# Side-chain changes in a minibinder against a peptidase C39-like protein

The target is a peptidase C39-like domain-containing protein from Eubacteriales. Its binding site combines an exposed strand edge, a hydrophobic surface and a rim of lysines and arginines.

Target sequence: MSYGFIKKIDKLDKEVMLGIDPASLSITEDFDKTGLNNHCAFTTATNIMKMMGFSEVTFDEIYRHIKSGPVLFMEPRLKKIIKNRKTSVKIKRKYFPKTIDMVKAIDEGHITAMLLIESVKSAHWVIVTGYAISMGEIYLKVFTNWYHEARYYKMNEGSKAVMSLEFFI

Starting binder, 71 residues: NNDDDDKAIEAALEILEERTMILFAHYLAYLATGSAESSALFEEKASIFKSAVSLYKEAVGDDDPVEFNFV

The binder's first helix lies across target L72, F73, F96, I117 and V162, and its second helix meets target Y95 and F96. An acidic loop then leads into a short strand that pairs with the target backbone at R93 and Y95. Below, residues numbered 72 or higher are the target's, and the rest are the binder's.

Nothing here is measured; all structures and effects on binding are predictions. Each candidate is built on the running best, initially the starting binder.

## 1. E10L

Binder E10, in the first helix, forms a salt bridge with target R77. If E10L were made, binding would probably be compromised. Leucine finds no steady partner, suggesting that this position contributes through its charge. E10 stays.

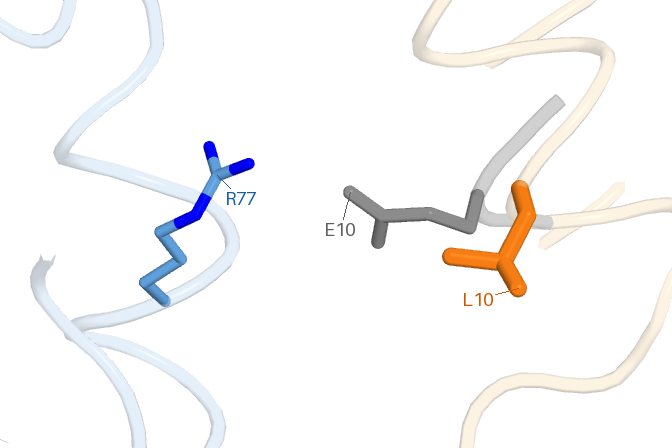
E10L beside target R77, with the old side chain gray, the new one orange and target residues blue. In every panel, a dashed line is a polar contact in that particular model; the description keeps to bonds found in a majority of the models.

## 2. D63E/P65F

In the binder's loop, D63 pairs with target K90, while P65 rests on K92 and shares a backbone hydrogen bond with R93. The predicted effect of D63E/P65F is detrimental. Those contacts disappear, and F65 only grazes target K79. The loop probably sits less well, though neither change can be blamed alone. Both are dropped.

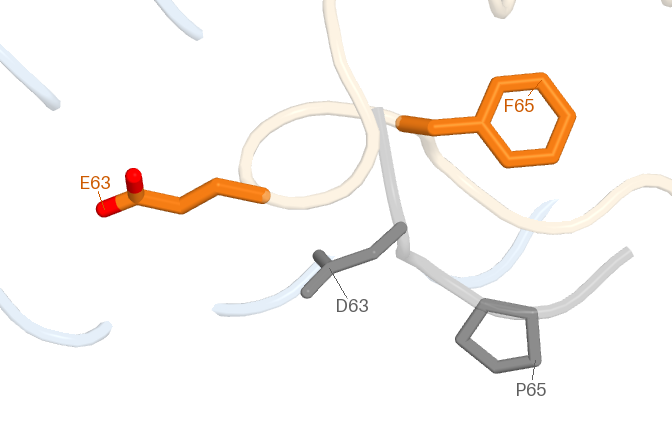
D63E/P65F, with the old binder laid onto the new pose and no target residue near enough to draw.

## 3. V53I

Binder V53, in the second helix, only just reaches target R93 and Y95. The computed binding outlook for V53I is positive. Isoleucine packs against target F73, so its extra carbon plausibly fills a hydrophobic gap. Elsewhere, binder D6 gains a salt bridge with target K80, and binder F24 meets Y95. This becomes the running best.

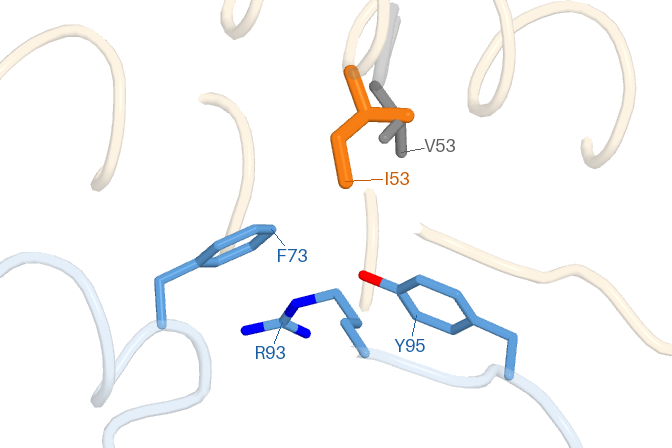
V53I with target F73, R93 and Y95.

## 4. E67D

On the binder's strand, E67 forms salt bridges with target K92 and K94 and backbone hydrogen bonds with R93 and Y95. Computationally, E67D binds comparably to the running best. The shorter acid loses the K94 bridge but retains K92 and the strand pairing, which apparently suffices. E67 stays.

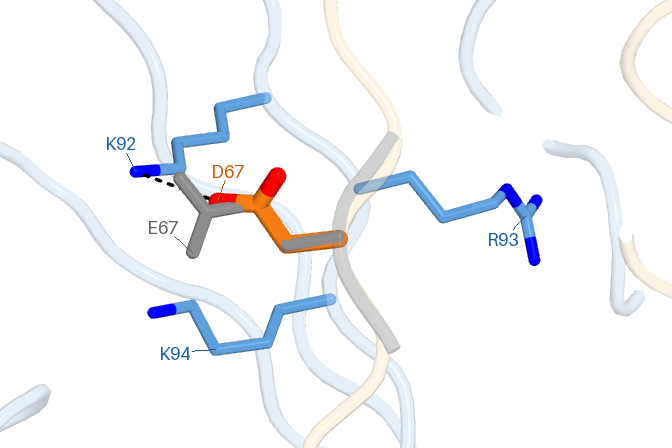
E67D with target K92, R93 and K94.

## 5. F24Y

Binder F24 projects from the first helix onto target Y95, F96, I117 and V162. Carrying F24Y, the binder is predicted to bind worse than the running best. Tyrosine keeps all those contacts except Y95, but its hydroxyl is probably costly to accommodate among nonpolar groups. F24 stays.

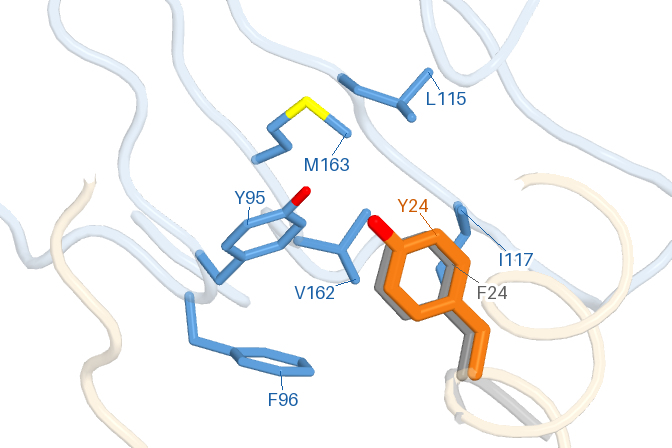
F24Y among target Y95, F96, L115, I117, V162 and M163.

## 6. E17D/E67D

Binder E17, in the first helix, lies against target L72 and F73, hydrogen-bonds to their backbone and pairs with R77; E67 bridges target K92 and K94. E17D/E67D is predicted to reduce affinity. D17 loses the R77 bridge, the L72 hydrogen bond and the F73 packing, while D67 bridges only K94. Since E67D alone is tolerated, the shorter reach at 17 is the likelier cause. Neither is kept.

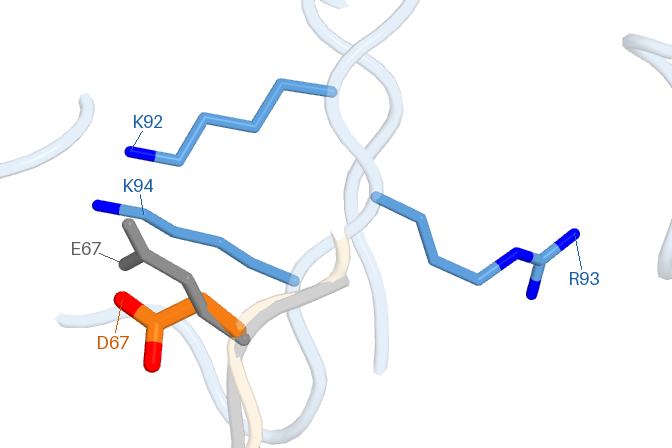
The E67D change with target K92, R93 and K94.

## 7. F49A

Binder F49, in the second helix, leans on target Y95. If F49A were made, binding would probably improve. Alanine makes no steady contact, although binder D62 gains a salt bridge with target K79 and binder N69 a hydrogen bond with D101. The local contacts do not explain the gain; perhaps the large ring fits awkwardly. F49A joins V53I in the running best.

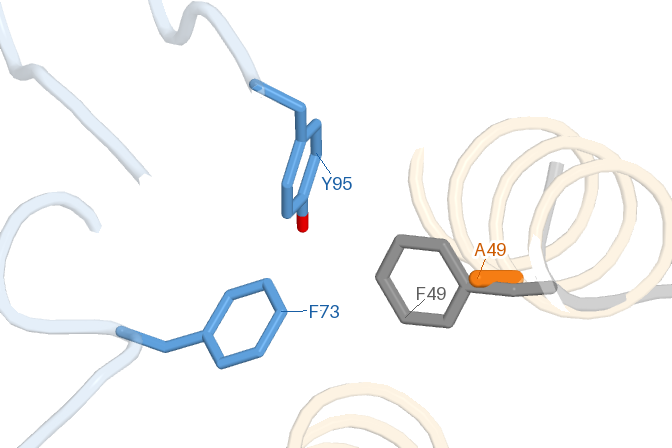
F49A with target F73 and Y95.

## 8. E67R

Binder E67 pairs with both target K92 and K94. The predicted effect of E67R is severely detrimental. The binder can no longer be placed reliably, so there are no new contacts to interpret. A positive charge between two lysines would be expected to repel them and could disrupt the strand pairing. E67 stays.

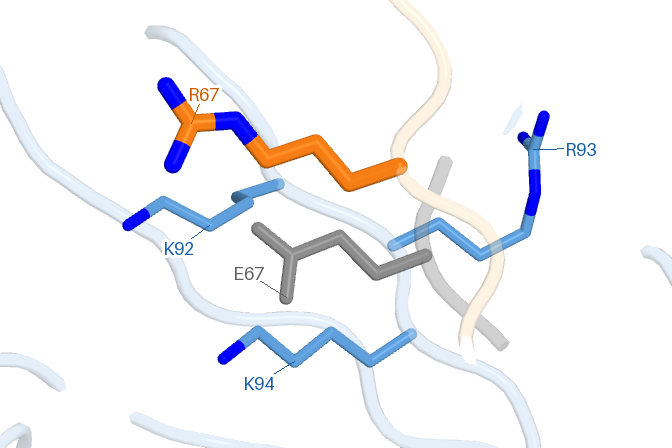
E67R with target K92, R93 and K94.

## 9. F24Y

With A49 now in place, binder F24 still contacts target Y95, F96, I117 and V162. The computed outlook for F24Y is negative. Tyrosine picks up target L72 but gives up Y95 and I117. The details differ from candidate 5, yet both suggest that the hydroxyl suits this patch poorly. The change is dropped.

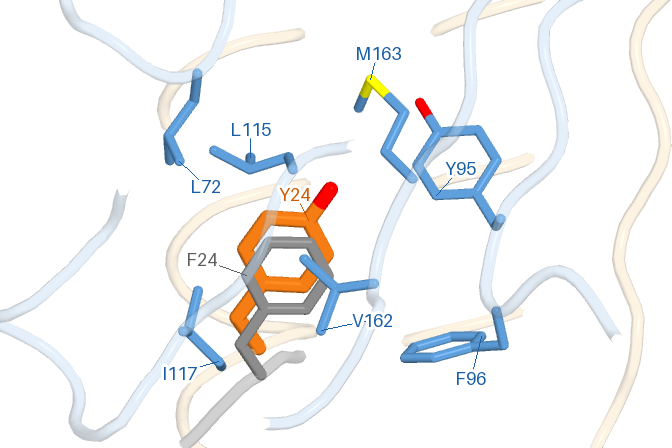
F24Y among target L72, Y95, F96, L115, I117, V162 and M163.

## 10. P65E

Binder P65, just before the strand, rests against target K90 and K92. Computationally, P65E binds comparably to the running best. Glutamate preserves the backbone bond to R93 and adds a salt bridge with K92, which may offset the lost K90 packing. P65 stays.

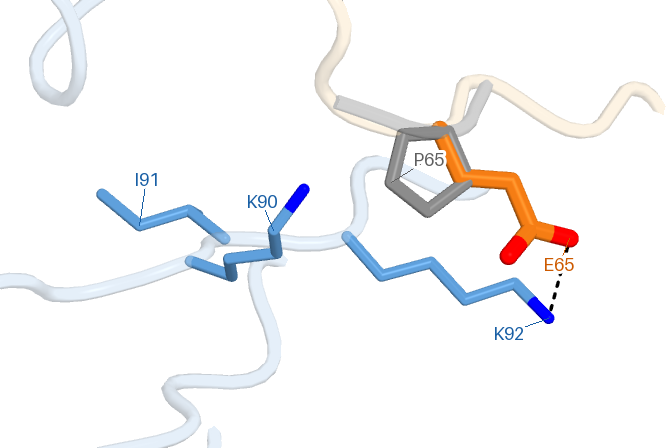
P65E with target K90, I91 and K92.

## 11. F24I

The ring of binder F24 spans target Y95 and F96 as well as I117 and V162. Carrying F24I, the binder is expected to bind worse. Isoleucine holds only I117 and V162, suggesting that a smaller, branched side chain cannot cover the patch even though it is hydrophobic. F24 stays.

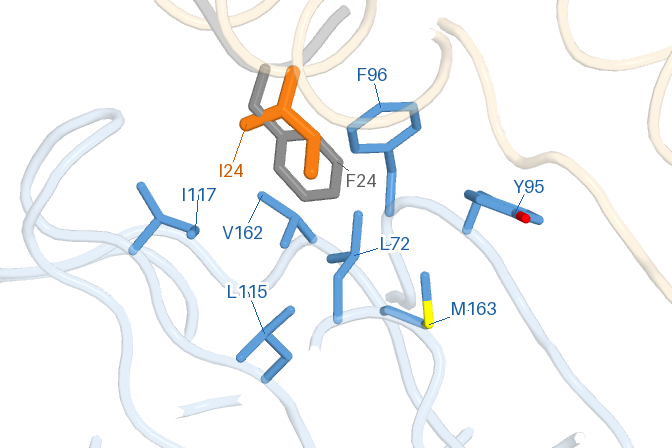
F24I among target L72, Y95, F96, L115, I117, V162 and M163.

## 12. E10D

Binder E10 offers its carboxylate to target R77. E10D is predicted to be affinity-neutral. Aspartate makes the same salt bridge, so, taken with E10L, charge seems to matter more than length here. The running best is unchanged.

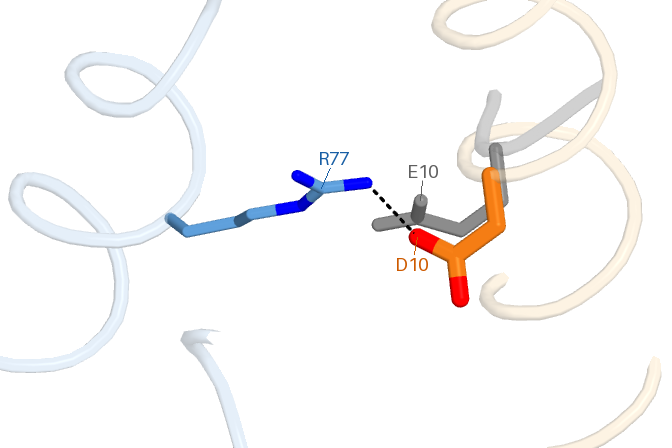
E10D beside target R77.

## 13. T20A/P65E

Binder T20, in the first helix, touches target L72, and P65 touches K90 and K92. If T20A/P65E were made, binding would probably be little affected. A20 only brushes target L72 and Y95, while E65 again bridges K92. As P65E alone is neutral, the threonine appears to contribute little in this design. Neither change is kept.

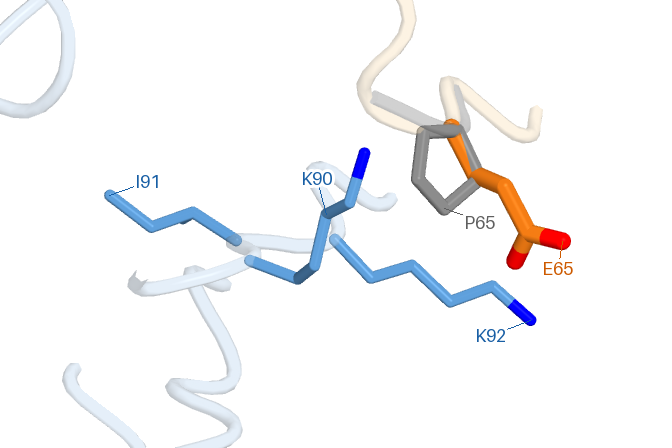
The P65E change with target K90, I91 and K92.

## 14. L31E

Binder L31, late in the first helix, lies against target K160. The predicted effect of L31E is neutral. Glutamate forms a salt bridge with the same residue. Lysine offers both a hydrocarbon stem and a charged tip, and engaging either seems about equally useful. L31 stays.

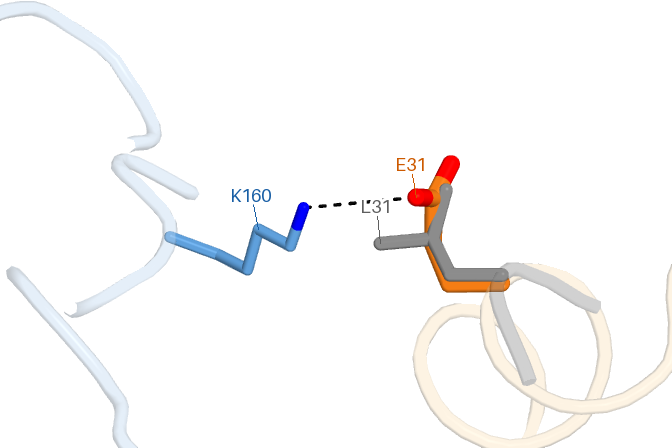
L31E beside target K160.

## 15. D6H

Binder D6, early in the first helix, pairs with target K80. The computed outlook for D6H is negative. Histidine makes no lasting target contact, probably because a mostly uncharged ring cannot replace the acid's attraction to lysine. D6 stays.

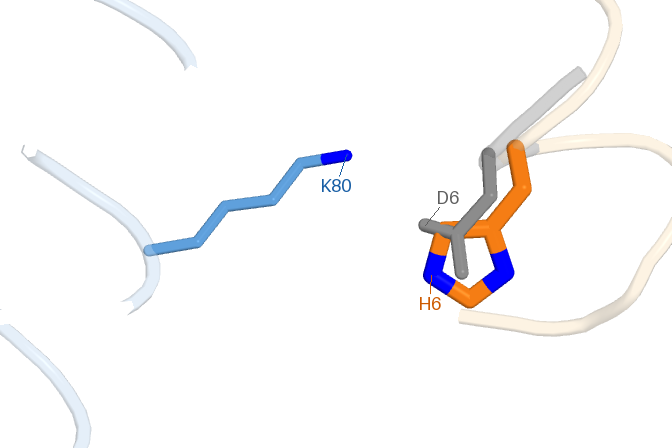
D6H beside target K80.

## 16. V66D

Binder V66, on the strand, packs against target R93 and Y95. Computationally, V66D binds about as well as the running best. Aspartate exchanges that packing for a salt bridge with R93, apparently an even trade. V66 stays.

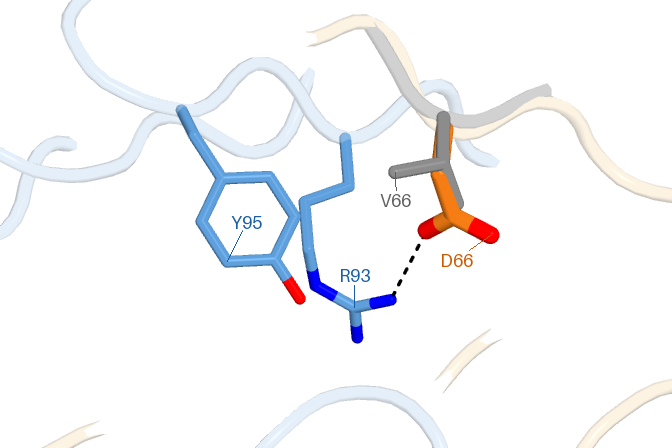
V66D with target R93 and Y95.

## 17. S39R/A49L

Neither S39 nor A49, both in the binder's second helix, has a steady target contact. Carrying S39R/A49L, the binder is predicted to bind better. L49 packs against target Y95, which also gains a hydrogen bond from binder T20 and contact with binder L23; R39 finds no regular partner. Leucine may fit here better than phenylalanine while reaching farther than alanine, but the two changes are not tested separately. Both enter the running best.

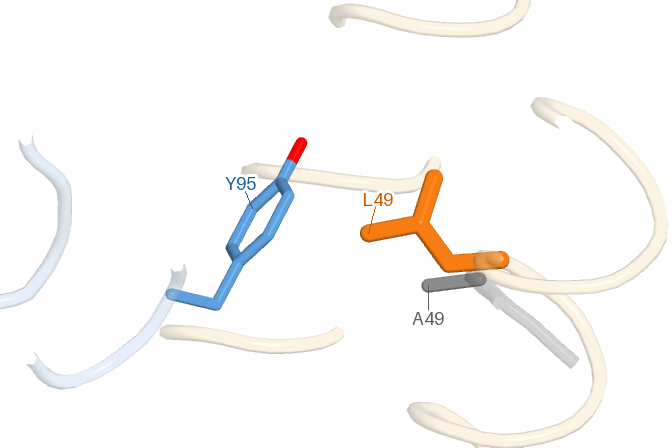
The A49L change beside target Y95.

## 18. A25G

Binder A25, in the first helix, only skims target V120. A25G is predicted to be affinity-neutral. Glycine remains just as marginal, suggesting that the methyl group adds little to the interface, although binder L23 loses its contact with target Y95. A25 stays.

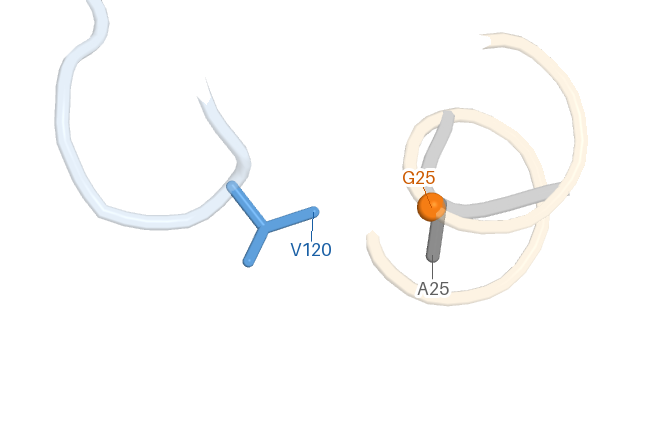
A25G beside target V120.

## 19. P65E

In the current running best, binder P65 still sits against target K90 and K92. If P65E were made, binding would probably stay much the same. The K92 salt bridge again seems to compensate for the K90 packing, with the backbone bond to R93 intact. The change is not kept.

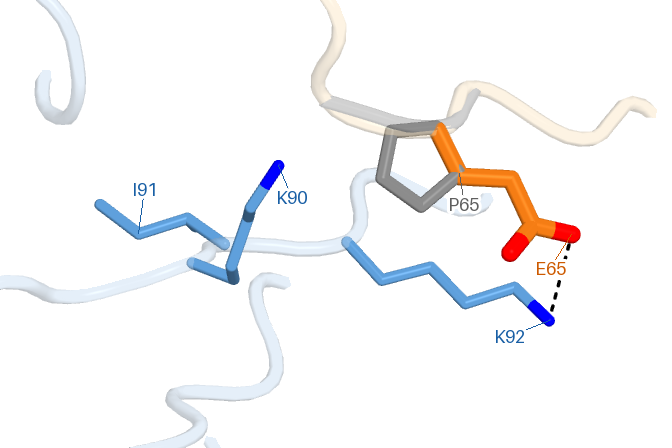
P65E with target K90, I91 and K92.

## The overall best

Candidate 17 is the overall best. It carries S39R/F49L/V53I relative to the starting binder and is predicted to bind far better, with a confidently modelled interface.

Final sequence: NNDDDDKAIEAALEILEERTMILFAHYLAYLATGSAESRALFEEKASILKSAISLYKEAVGDDDPVEFNFV

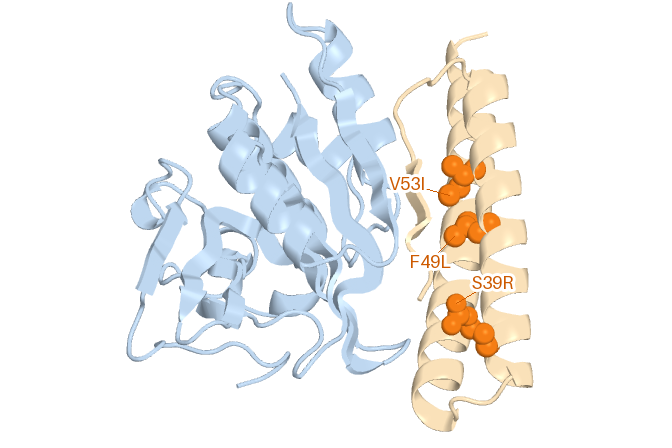
The final complex, with the target pale blue, the binder pale orange and side chains that differ from the start as orange spheres.

## What this target wants

The predictions favor a closely fitted hydrophobic center. Binder position 24 does best with phenylalanine, which in the final design contacts target Y95, F96, L115, I117, V162 and M163. Isoleucine is preferred to valine at 53, where it reaches target F73. At 49, alanine is favored over phenylalanine, and leucine, against target Y95, does better still when accompanied by R39. Binder L13, L16, M21, L23, Y27, L28 and F42 extend this surface, but their preferences are untested.

Around that center, the predictions favor acids facing the target's basic rim: binder D6 opposite K80, either acid at 10 opposite R77, and probably the full length of glutamate at 17. They also favor a strand paired with target R93 and Y95, with an acid at 67 beside K92 and K94. Binder positions 31, 65 and 66 can each trade packing for a salt bridge with little predicted effect.

The predictions argue most strongly against arginine at 67. They also disfavor removing the acids at 6 or 10, placing tyrosine or isoleucine at 24, and combining D63E with P65F in the loop that leads into the strand.